Biochemist: The target is a bacterial HTH arsR-type domain-containing protein: MSDKLLESQAAVFKALGHPSRLLMVKALAGGERCVCELRTLVGADMSTVSKHLTVLKNAGVVEADRRGNNIYYRLVLTCLSGVFTCLDADSRCPGVQRPGKCSCS

The starting binder is a nanobody, numbered sequentially rather than by an antibody scheme: QVQLQESGGGLVQAGGSLRLSCAVSGIAISNYWLYWYRQAPGKQRELVAIILSDGRTNYADSAKGRFTISRDNTKNTVYLQMDNLKPEDTAVYYCNAEYYELNYWGQGTQVTVSS

The predicted pose of the binder on its target:
């Protein structure tokens, strides 16, 4: 009856369902970044970026770490880099119906 | 081996211009996000400009309106045009190419802006 795991997993996908949030998660797959870099990446004001990061944090996708005057974010769900690599390969192979069947070697 | 080599740095008077180049070998840059960072003595490295694989660009507030990042995928090179330079732009400038966990850095080029 309780679907806590499914709700948690669904929340992850909902958090990824915005271009700015997806952009930041893709960047964080390459390592942690300060919020100032994430703001520059997205090209939005700090309040907008902060709201997006809060959505990602509340869904358990990222974590914040305050270091002096700077706040750094890191990707907690590191497995997402594999998902994005798969999606990238699929988009470069028009007509592929499933990610695991792309052969763009 | 992947190599990123910056060039075009040097000494320039305030108000002047420089164009930095970053020649990339060992990978094709077309799918990579490309960055320019800078680091002044005693300060943390800071992001200056970004150009994504689809050509979108964004800039740190300190660079907006003065700096222009561009890429030439056929020459495998990324550029930073810096206009109206100020003494506070004095730093070592680094290019960086990134595709998820793949991350490559140049050795940097010194830019010095005299008042």

Where does it sit?

Structural biologist: On a mostly helical surface, though every structure and binding effect here is computed, not measured. Binder W33, L47 and I50 cover a patch formed by target L23, A27, E37, T40 and L41. Binder D61 and E98 form salt bridges with target R39 and R33, respectively, and in CDR3, Y99 and Y100 hydrogen-bond to target D88.

Biochemist: True or false: the replacement Y100->H would boost predicted affinity.

Structural biologist: False; it stays level. Histidine keeps tyrosine's hydrogen bond to target D88 and its contact with F84, but no longer packs against K26 or D88. The smaller ring apparently suffices. The starting sequence remains our working design, the best so far and the basis for each round.

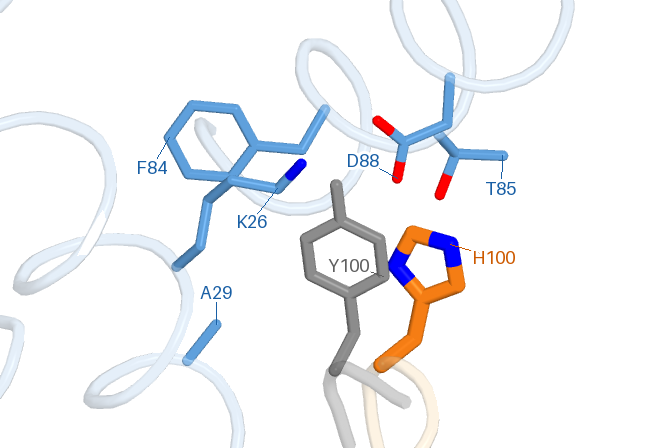
Y100->H, with the old side chain gray, the new one orange, and target K26, F84 and D88 among the residues in blue. Throughout, dashed lines are the polar contacts of just the one model drawn; the discussion ignores those that don't recur across predictions.

Biochemist: How's binding affected by E98->D + Y100->F?

Structural biologist: It isn't, really, in the prediction. The shorter acid still pairs with target R33. Phenylalanine cannot hydrogen-bond to target D88, but adds contacts with A29 and T85 and a backbone hydrogen bond with G30, which may compensate. Neither replacement is kept.

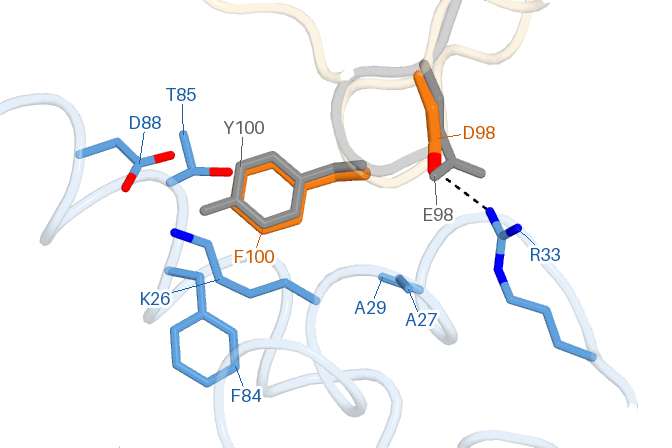
E98->D + Y100->F near target R33, F84, T85 and D88.

Biochemist: Is N58->R, in CDR2, an upgrade?

Structural biologist: Yes, a predicted upgrade. Both residues hydrogen-bond to the backbone of target L41, but arginine also lies against T40 and L41. Its long side chain probably buries more surface, even though binder I50 loses contact with target T40. R58 joins the working design.

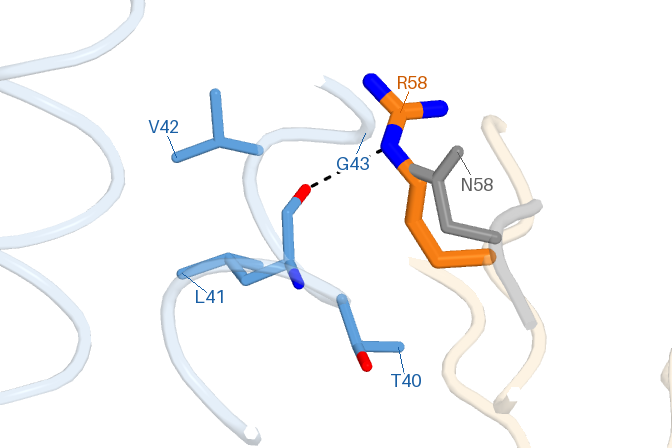
N58->R beside target T40, L41, V42 and G43.

Biochemist: Where does R58->N + E101->D land relative to the working design?

Structural biologist: Far below it in predicted binding. Asparagine keeps the backbone hydrogen bond but trades target T40 and L41 packing for G43. In CDR3, position 101 only grazes the target either way, while neighboring Y100 loses target K26 and A29. Both replacements may contribute.

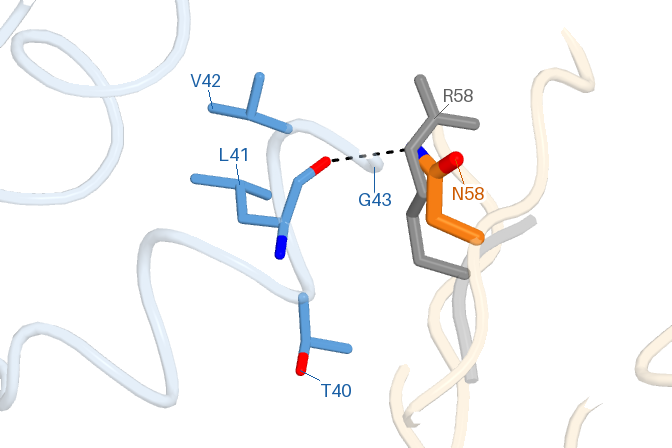
R58->N beside target T40, L41 and G43.

Biochemist: True or false: with R58 in place, Y100->H would raise affinity.

Structural biologist: False; computed affinity holds steady. Tyrosine here has broader contacts, and histidine gives up those with target K26, A29, G30 and S81. It retains F84, T85 and the D88 hydrogen bond, suggesting that the extra contacts add little. Y100 stays.

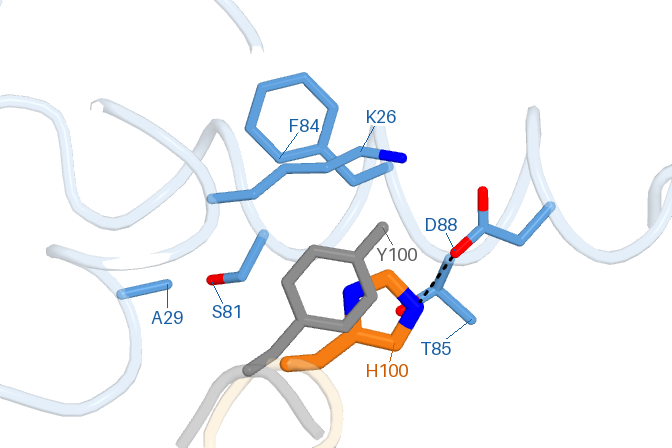
Y100->H among target K26, A29, S81, F84, T85 and D88.

Biochemist: How's binding affected by I50->Y + L52->M, in CDR2?

Structural biologist: Negatively, and by a large predicted margin. Binder I50 rested against target L41, and binder L52 brushed target L23 and L41. The variant cannot be placed reliably, so its contacts are unknown. Tyrosine might crowd the interface, but I can't separate its effect from methionine's.

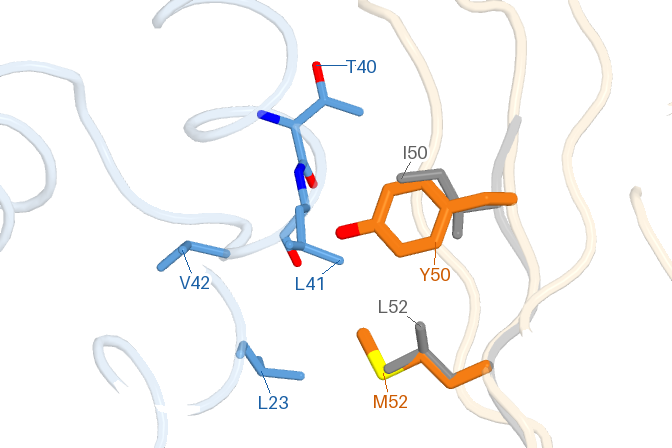
I50->Y + L52->M laid onto the earlier design's pose, near target L23, T40 and L41.

Biochemist: Is E101->D alone an upgrade?

Structural biologist: No, a modelled downgrade. Glutamate skims target A29, G30 and S81, and aspartate only the first two. Binder Y100 also loses target T85. Shortening the side chain may disturb the loop, but such small contact changes don't explain the drop well.

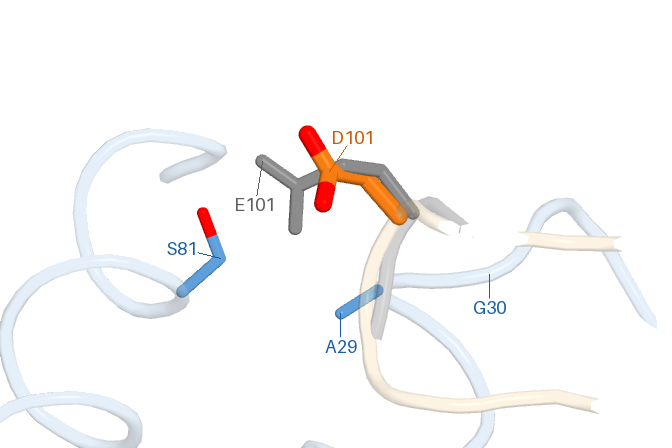
E101->D near target A29, G30 and S81.

Biochemist: Where does R58->G + E101->L land?

Structural biologist: Below the working design, by prediction. Glycine loses arginine's packing on target T40 and L41 along with the hydrogen bond, while leucine remains peripheral. Binder Y35 gains a hydrogen bond to target R33 and binder I50 regains target T40, apparently without making up the difference.

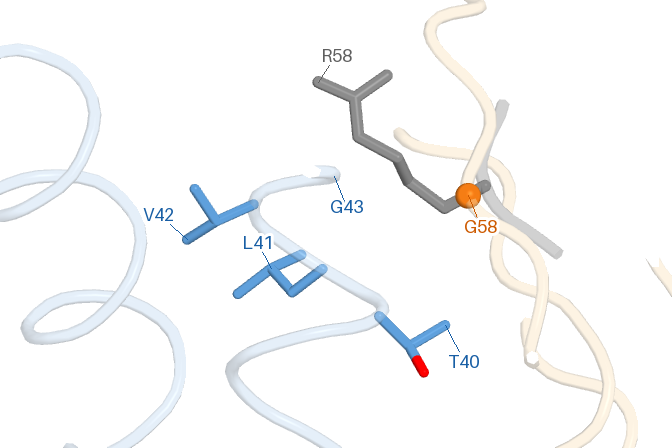
R58->G beside target T40 and L41.

Biochemist: True or false: S53->D, in CDR2, would strengthen binding.

Structural biologist: False; expected affinity is about the same. Serine has no stable partner, whereas aspartate forms a salt bridge with target R92. An exposed ion pair often barely repays the cost of shedding water, which could apply here. S53 stays.

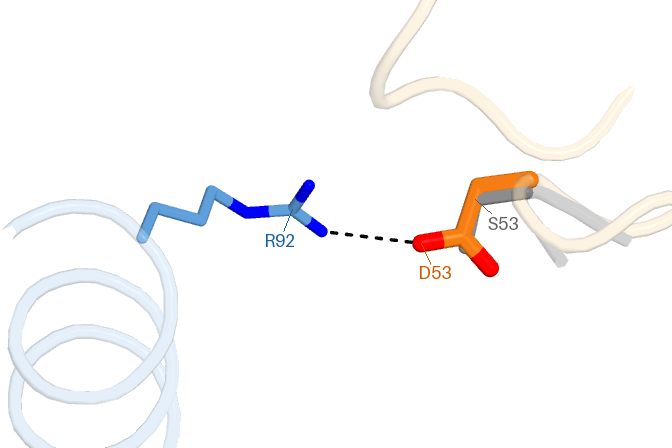
S53->D with target R92.

Biochemist: What does R56->Y, in the same loop, do to binding?

Structural biologist: Very little, as modelled. Arginine only brushes target L23, and tyrosine finds no lasting contact, so this position seems to contribute little. The working design is unchanged.

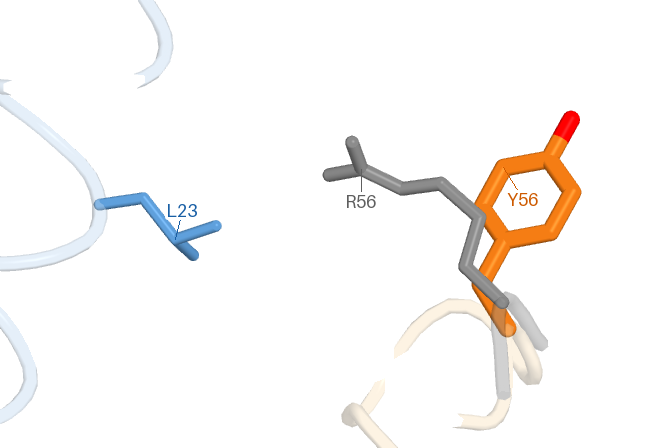
R56->Y with target L23.

Biochemist: Is E98->Q + E101->D an upgrade?

Structural biologist: Yes, the prediction makes it one. Glutamine replaces the salt bridge to target R33 with a hydrogen bond, also bonds to the backbone of K26 and A27, and nestles against A27 and G30. Unlike a carboxylate, its amide can donate hydrogen bonds to backbone carbonyls. Binder D101 stays marginal and was unfavorable alone, so Q98 is the likelier cause. Both carry forward.

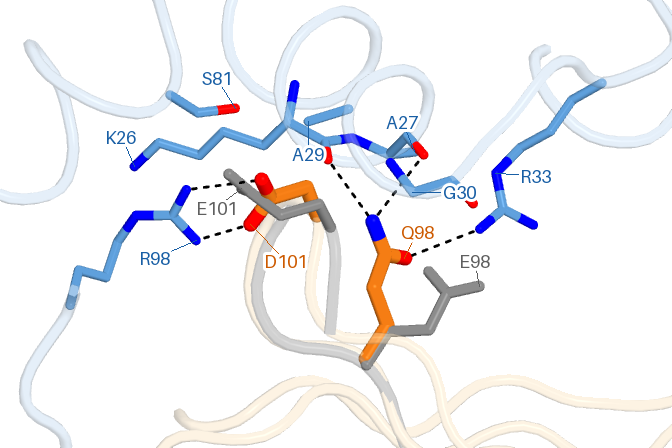
E98->Q + E101->D near target K26, A27, G30, R33 and S81.

Biochemist: Where does Y100->H + L102->Y land against that new working design?

Structural biologist: Above it in computed binding. Histidine preserves the hydrogen bonds to target G30 and D88 and the F84 contact, exchanging K26 and D88 packing for T85. Neither residue at CDR3 position 102 holds a target contact, though framework Q44 gains a hydrogen bond to target N70. The contacts offer no clear explanation, and neither replacement can take sole credit. Both are kept.

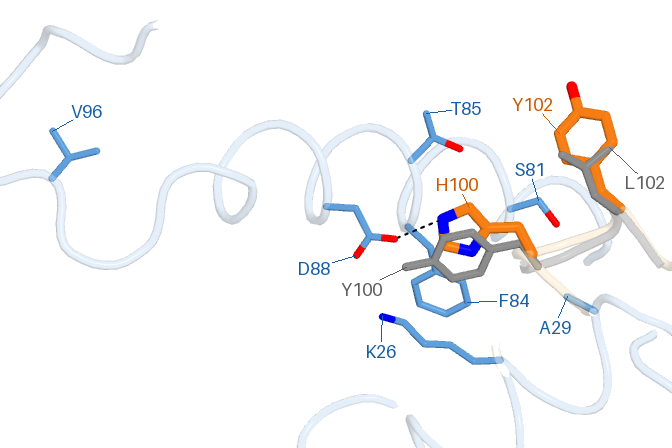
Y100->H + L102->Y with target K26, F84, T85 and D88.

Biochemist: True or false: R58->N + H100->Y would boost affinity.

Structural biologist: False; predicted affinity goes down. Asparagine again loses the packing against target T40 and L41, and tyrosine here lacks the target G30 and T85 contacts. Binder W33 also lets go of target L41, and binder Y99 of target D88. The loss fits the earlier preference for arginine at 58, without isolating it.

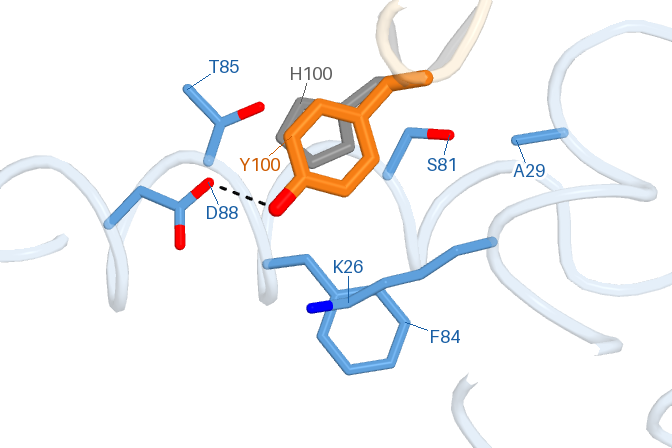
H100->Y near target F84, T85 and D88.

Biochemist: How's binding affected by Y99->R + H100->Y?

Structural biologist: Hardly at all, in the model. Arginine forfeits the hydrogen bond to target D88 and sits near the like charge of target R92. Tyrosine at 100 keeps histidine's contacts and adds packing against target D88. Either the effects offset each other or both are small. Neither is adopted.

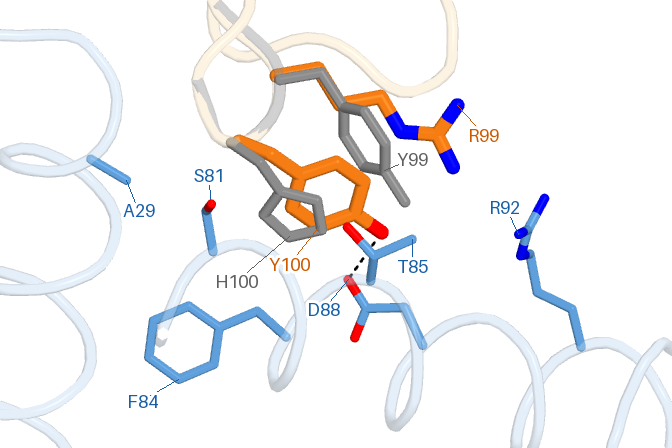
Y99->R + H100->Y near target F84, D88 and R92.

Biochemist: Is W33->F + R58->H an upgrade?

Structural biologist: No, a predicted downgrade. In CDR1, tryptophan spans target L23, K26, A27 and L41, while phenylalanine reaches only L23 and K26. Histidine at 58 keeps the same partners as arginine. That points toward lost hydrophobic coverage at 33, though histidine could share the blame.

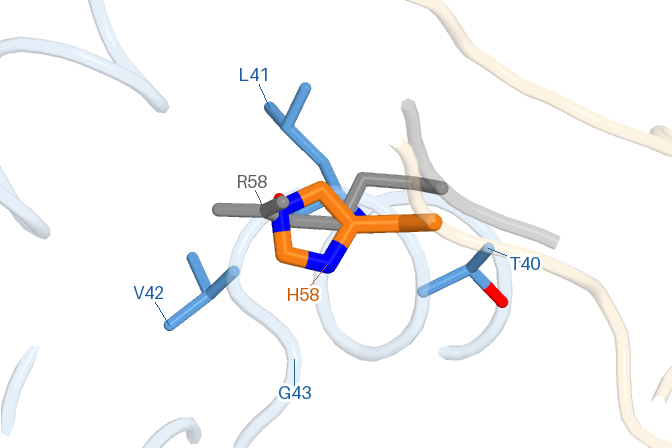
R58->H beside target T40 and L41.

Biochemist: Where does H100->N land relative to the working design?

Structural biologist: On par, as computed. Asparagine loses the contacts with target F84 and D88, hydrogen-bonds to T85 and retains the backbone bond with G30. A ring seems dispensable here, but H100 stays.

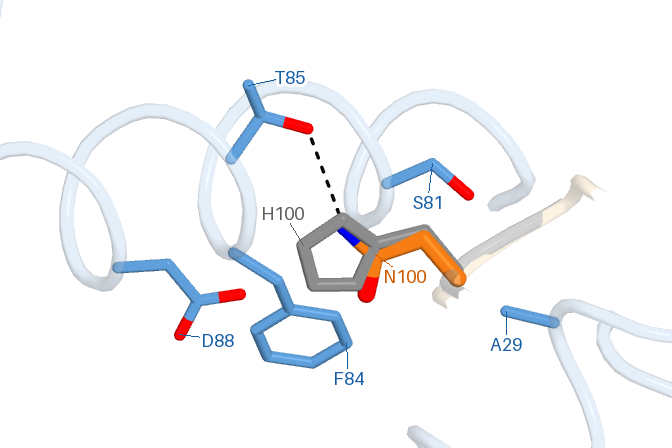
H100->N near target F84, T85 and D88.

Biochemist: True or false: D101->E would improve affinity.

Structural biologist: False; modelled affinity stays level. Aspartate now rests against target S81, whereas glutamate only skims A29, G30 and S81. This indifference supports Q98 as the source of the earlier paired gain. D101 remains.

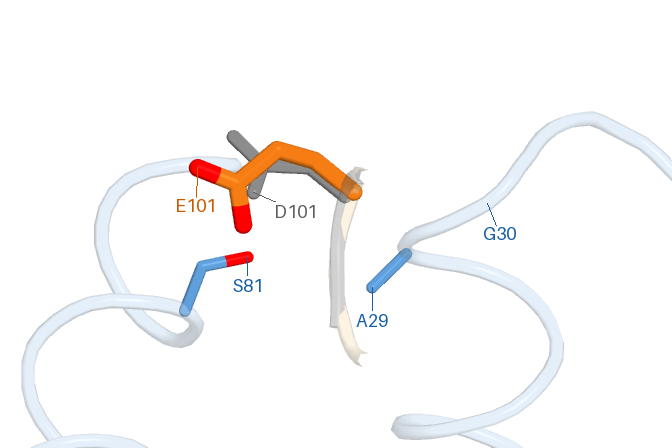
D101->E near target A29, G30 and S81.

Biochemist: How does binding respond to R58->K?

Structural biologist: It's predicted to stay about the same. Lysine reproduces the packing on target T40 and L41 and the hydrogen bond to the L41 backbone. A long, flexible chain ending in a positively charged donor seems to be what suits this spot. R58 is retained.

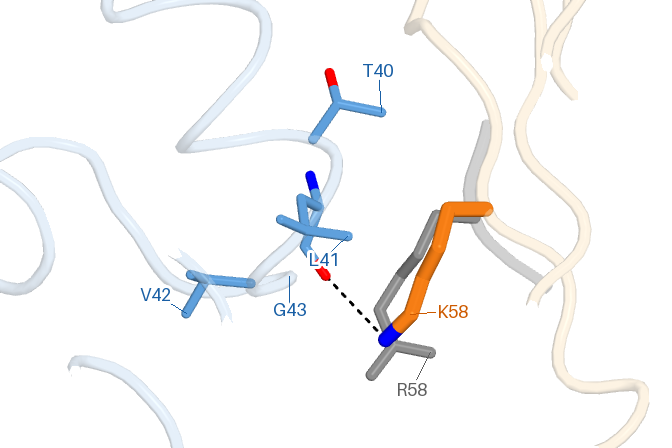
R58->K beside target T40 and L41.

Biochemist: Is I50->F + R58->Y an upgrade?

Structural biologist: No, a large downgrade in predicted binding. Phenylalanine still contacts target L41, but tyrosine scarcely meets T40 or L41 and loses the backbone hydrogen bond. Binder Y99 also loses its bond to target D88. Two bulky rings may fit poorly around the same target leucine, though their effects aren't separated.

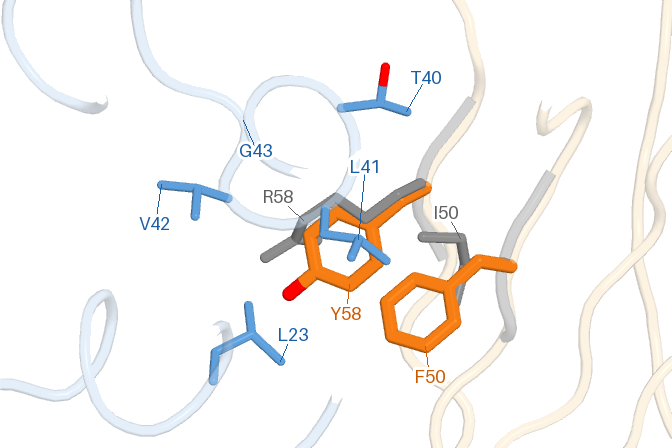
I50->F + R58->Y near target L23, T40 and L41.

Biochemist: Which design comes out best overall?

Structural biologist: The one carrying N58->R + E98->Q + Y100->H + E101->D + L102->Y. It is predicted to bind far better than the start, with a confidently modelled interface: QVQLQESGGGLVQAGGSLRLSCAVSGIAISNYWLYWYRQAPGKQRELVAIILSDGRTRYADSAKGRFTISRDNTKNTVYLQMDNLKPEDTAVYYCNAQYHDYNYWGQGTQVTVSS

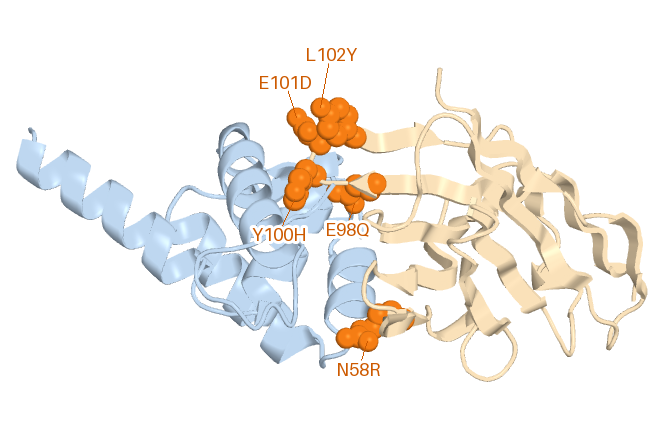
The whole final complex, with the target pale blue, the binder pale orange and side chains that differ from the start as orange spheres.

Biochemist: So what does this target want from a binder?

Structural biologist: The predictions favor side chains that combine packing with hydrogen bonds to the target's backbone. At binder position 58, that means arginine or lysine lying along target T40 and L41. At 98 it appears to mean glutamine, reaching the backbone of target K26 and A27 while still engaging R33.

Around those, the favored design keeps a broad tryptophan at 33 and a compact isoleucine at 50 against the target's hydrophobic patch. Its framework takes part too, with Y37, Q44, L47 and D61 meeting target R33, N70, T40 and R39, respectively, although no round varies them. Position 100 tolerates several side chains, the preference at 101 depends on context, and the role of Y102 is unexplained.

The predictions argue against short residues at 58 and, less certainly because those replacements come in pairs, against aromatics at 50 or 58 and a smaller ring at 33. They show no reward for simply adding a salt bridge at the edge of the site.